Client: The target is a Streptomyces coenzyme Q-binding protein with a COQ10 START domain.

Target sequence: MRSVELLYGDTRLSPHAAYERVRDFARYPDLVDTVRSVTVHPATSGSPVLSDWEVDFRNGVLAWSEEDVFDDRALSIVFRQTEGDFESFDGRWDITAGPHGSALVRFTATFDFGLPSLAGIVDPVAERVLRETIEHILRTLLADDAGGVHRPVDACGRAA

Starting minibinder: SRREKIMKLLVKFLREDLEEMVENFKRVMEGFEEKIERGEDEVLEDLKELLRDMDEFLEFLGAVGMDDLGLSQEELEELKRKYM

Consultant: Every structure and binding effect here is computed, not measured.

Client: How would you classify the binder change R2H: enhancing, neutral or detrimental?

Consultant: Neutral, by prediction. In helix 1, arginine forms a salt bridge with target E87, while the shorter histidine only grazes that area. The bridge seems dispensable. The start remains our reference, the best design so far, on which each step builds.

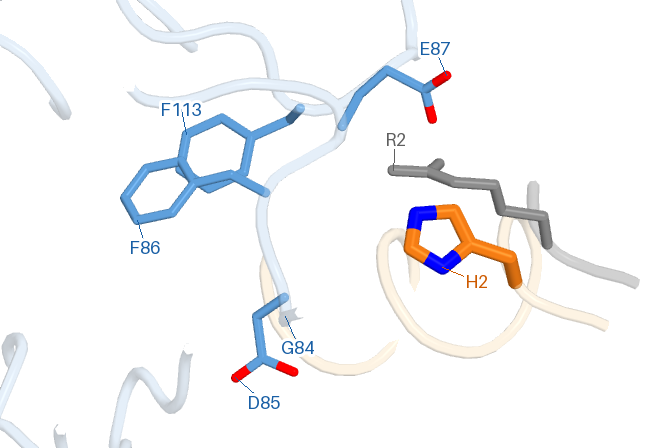
R2H beside target G84 to E87 and F113, with the old side chain gray, the new one orange and target residues blue. The close-ups each come from a single predicted structure, whose polar contacts are dashed; the discussion ignores those that don't recur across predictions.

Client: Up, down or flat: binding after F13R?

Consultant: Far down, as modelled. F13, in the loop after helix 1, rests against target F57, G60, V61 and L62. Arginine yields no reliable bound structure, probably because its charge suits this nonpolar patch poorly. F13 stays.

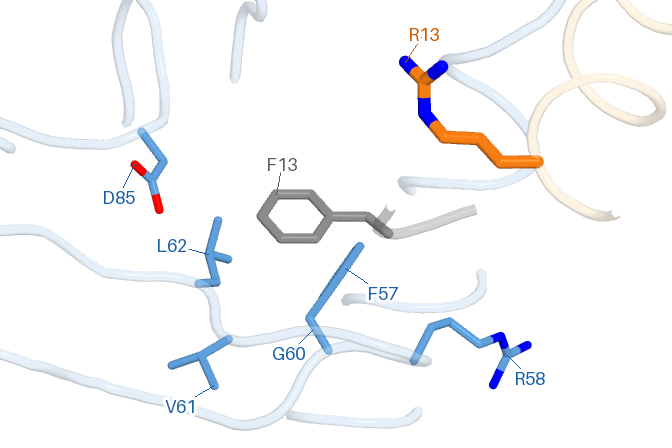
F13R overlaid on the reference pose, near target F57, G60, V61 and L62.

Client: Does the F13Q variant bind more tightly than the reference?

Consultant: No, it is predicted to bind far less tightly, and its placement is uncertain. Glutamine is uncharged, so losing the aromatic ring may matter apart from any charge. We keep phenylalanine.

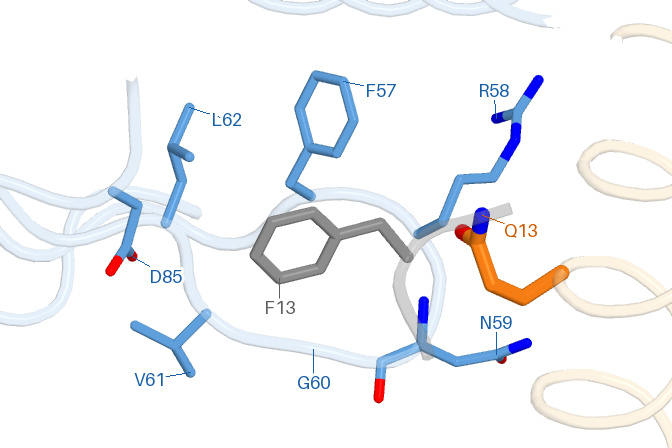
F13Q overlaid on the reference pose, near target F57 to L62.

Client: Does the E20W variant still hold on as well?

Consultant: No, its computed hold is weaker, so E20 stays. This helix 2 glutamate touches target V125 and pairs with R128. Tryptophan lies against both, plus target P124, but cannot form the salt bridge, and binder F13 loses some packing. Extra bulk apparently does not compensate.

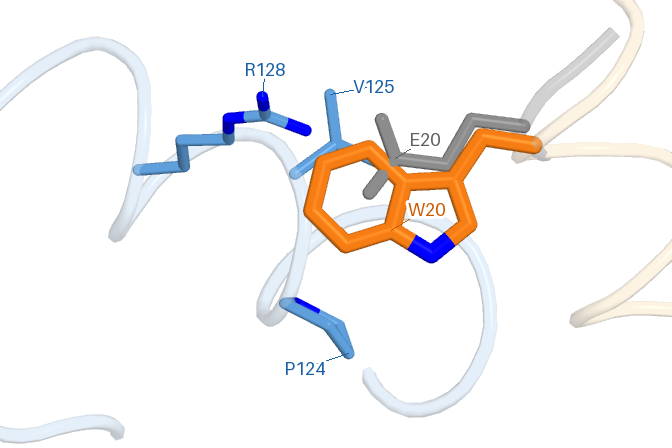
E20W beside target P124, V125 and R128.

Client: How would N24F alter engagement with the target?

Consultant: It greatly weakens predicted engagement, and we keep N24. This helix 2 asparagine sits against target I121 and hydrogen-bonds to its backbone. A phenyl ring cannot make that bond and may crowd the site, though no dependable structure emerges to show it.

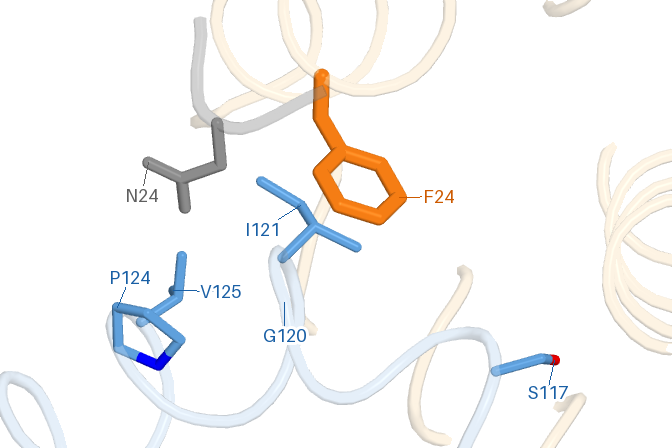
N24F beside target G120, I121 and P124.

Client: If the binder carried E56V, would binding get stronger?

Consultant: Yes, it is expected to, and this becomes the reference. Neither side chain at this helix 3 position keeps contact with the target. Elsewhere, binder M7 gains packing against target L118, while binder R2 and F13 gain hydrogen bonds to the target backbone at D85 and N59, respectively. The effect looks indirect, and the contacts do not reveal its cause.

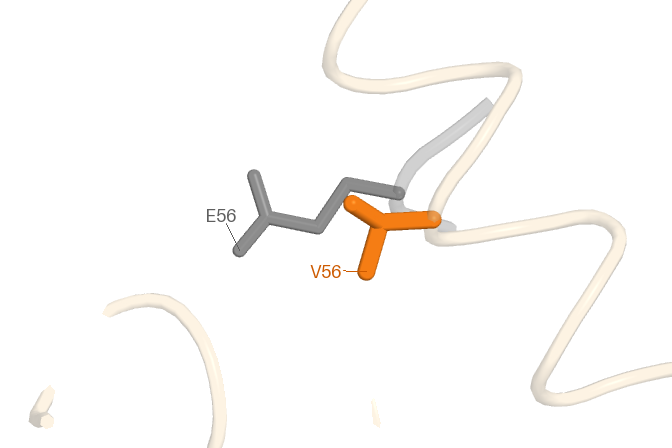
E56V, with no target residue near enough to draw.

Client: Is M21R enhancing, neutral or detrimental?

Consultant: Strongly detrimental to predicted affinity. From helix 2, methionine nestles against target I121 and V122. The variant has no convincing placement, plausibly because it brings a charge to that greasy surface. M21 stays.

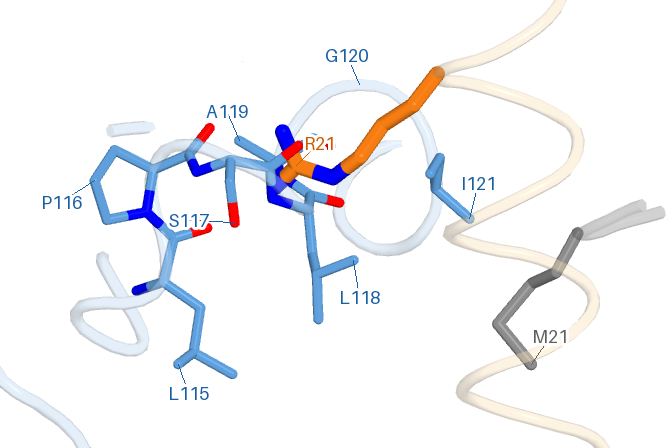
M21R overlaid on the reference pose, near target L115 to I121.

Client: Is binding up, down or flat after L14I?

Consultant: Sharply down in the prediction, so we retain L14. This loop leucine touches target R58 and V125; isoleucine touches V122 and V125. Binder E16 gains contacts, but binder F13 loses hydrogen bonding to target N59. Branching nearer the backbone may disturb the loop.

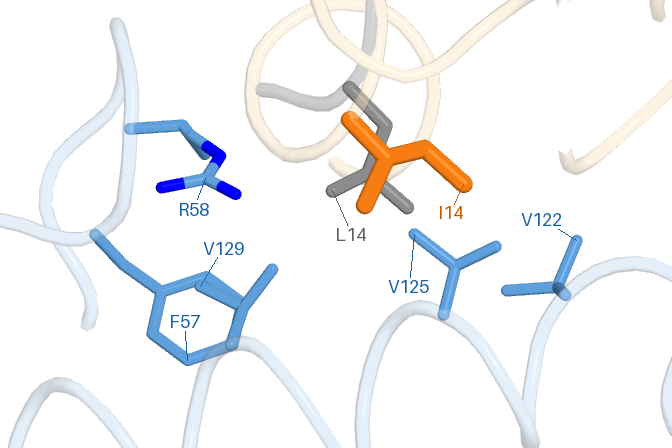
L14I beside target R58, V122 and V125.

Client: Does D17N make binding tighter than in the reference?

Consultant: No, modelled binding is much looser, with no trustworthy pose. In helix 2, D17 lies against target V125 and forms salt bridges with R58 and R128. Asparagine is similar in size but neutral, which points to the charge as essential. D17 stays.

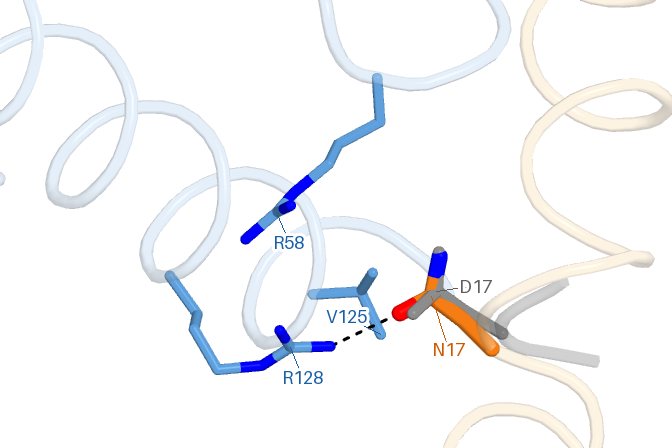
D17N beside target R58, V125 and R128.

Client: Does the K12S variant hold on as well as before?

Consultant: Yes, and far better, by prediction. K12S joins E56V in the reference. At the end of helix 1, lysine only brushes target N59; with serine, their backbones form a hydrogen bond. The binder also shifts: its K5 replaces its R2 as the partner of target E87, and R2 moves to target L115 and S117. The smaller side chain may allow a closer approach.

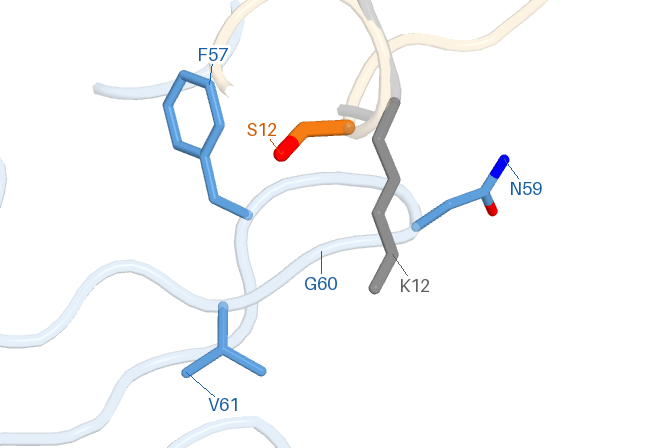
K12S beside target F57, N59, G60 and V61.

Client: What would F13A do to engagement?

Consultant: It severely weakens computed engagement. In the current reference, F13 fits against target F57, V122, V125 and A126. Alanine's methyl group probably cannot fill that space, and no clear binding arrangement results. F13 stays.

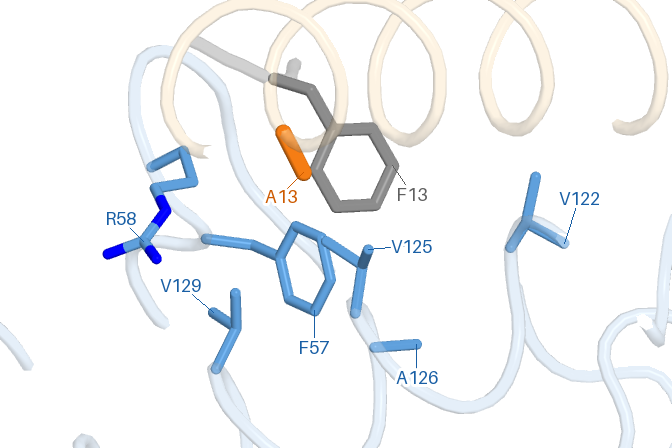
F13A beside target F57, V122, V125 and A126.

Client: With L9I, would binding get stronger?

Consultant: No, predicted binding stays about the same, so the reference stands. In helix 1, leucine meets target F113 and V122, whereas isoleucine meets target L62. Binder R2 regains target E87 as binder K5 releases it. These may be comparable arrangements.

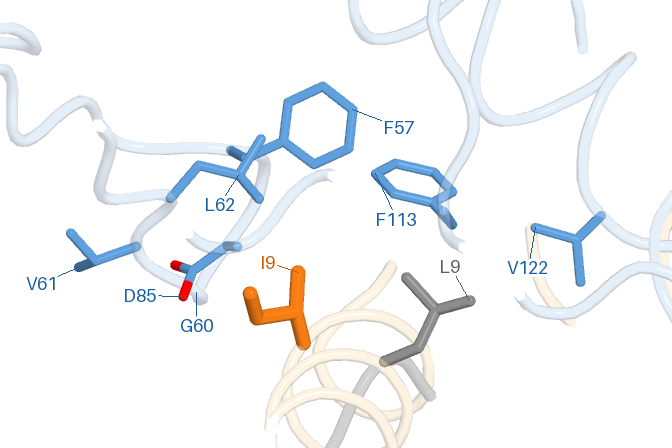
L9I beside target L62, F113 and V122.

Client: How do you classify F25V: enhancing, neutral or detrimental?

Consultant: Highly detrimental, as modelled. Both side chains reach target I121 from helix 2, but with valine the binder shifts, losing its R2 contacts with target L115 and S117 and its K5 bridge, while gaining others. The larger ring may support the binder's fold or orientation; the local contact alone does not explain the drop. We keep F25.

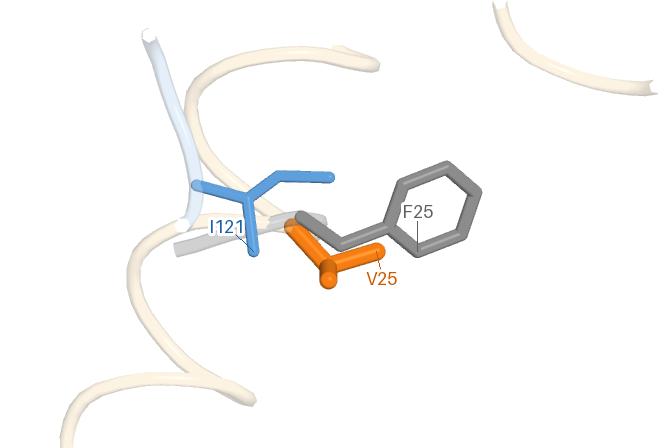
F25V beside target I121.

Client: Up, down or flat after K8E?

Consultant: Predicted binding goes down, and K8 stays. This helix 1 lysine forms a salt bridge with target D85. Glutamate makes no lasting contact and the binder moves, consistent with replacing attraction by repulsion.

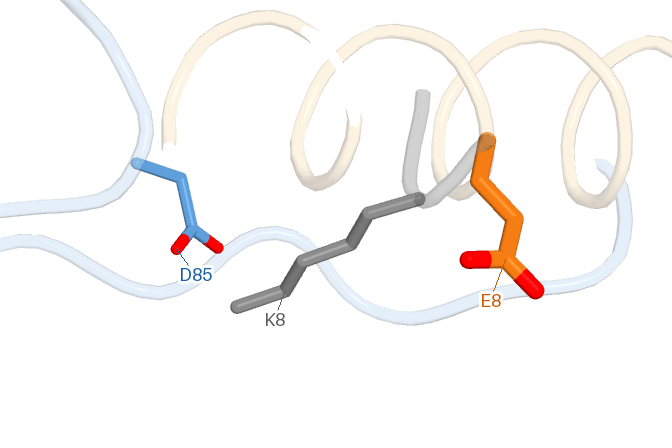
K8E beside target D85.

Client: Does the L14P variant bind more tightly than the reference?

Consultant: No, about as tightly in the prediction, so it is not carried forward. Like leucine, proline leans on target R58. Binder F13 gains contact there too, while binder K5 loses hydrogen bonds to the target backbone. The loop seems to accept proline's rigid ring, so isoleucine's penalty probably reflects its particular shape.

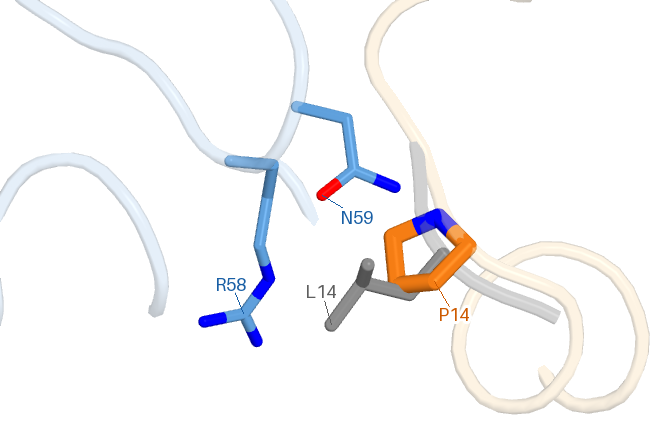
L14P beside target R58 and N59.

Client: Which design ranks best overall?

Consultant: K12S+E56V, which is predicted to bind far better than the start, with a confidently modelled interface.

Its sequence: SRREKIMKLLVSFLREDLEEMVENFKRVMEGFEEKIERGEDEVLEDLKELLRDMDVFLEFLGAVGMDDLGLSQEELEELKRKYM

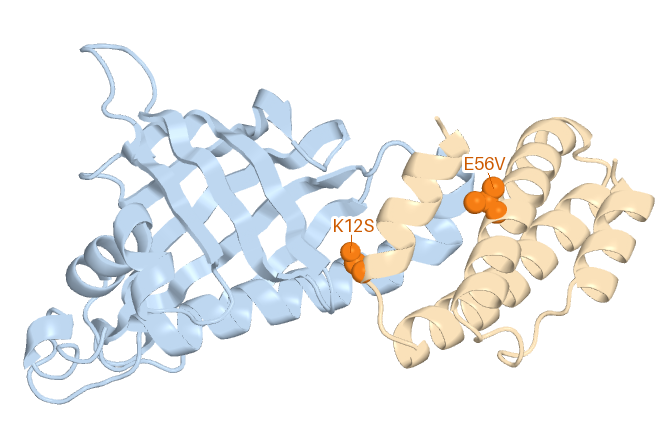
The final complex, with the target pale blue, the binder pale orange and the K12S+E56V side chains as orange spheres.

Client: What does this target want from a binder?

Consultant: The predictions favor a nonpolar center with complementary charges around it. Binder F13 supplies a large ring against target F57 and V122, while binder M21 and F25 cover target I121, whose backbone takes a hydrogen bond from binder N24. Acidic binder D17 suits target R58 and R128, and binder E20 also pairs with R128. Basic binder K8 suits target D85.

They also favor a small serine at binder position 12 and, for unclear reasons, valine at 56. The binder tolerates R2H, L9I and L14P without gain. Avoid shrinking its central rings, putting charge into the nonpolar center, replacing N24 with a bulky ring, using isoleucine at 14, or giving up the charges at 8, 17 and 20.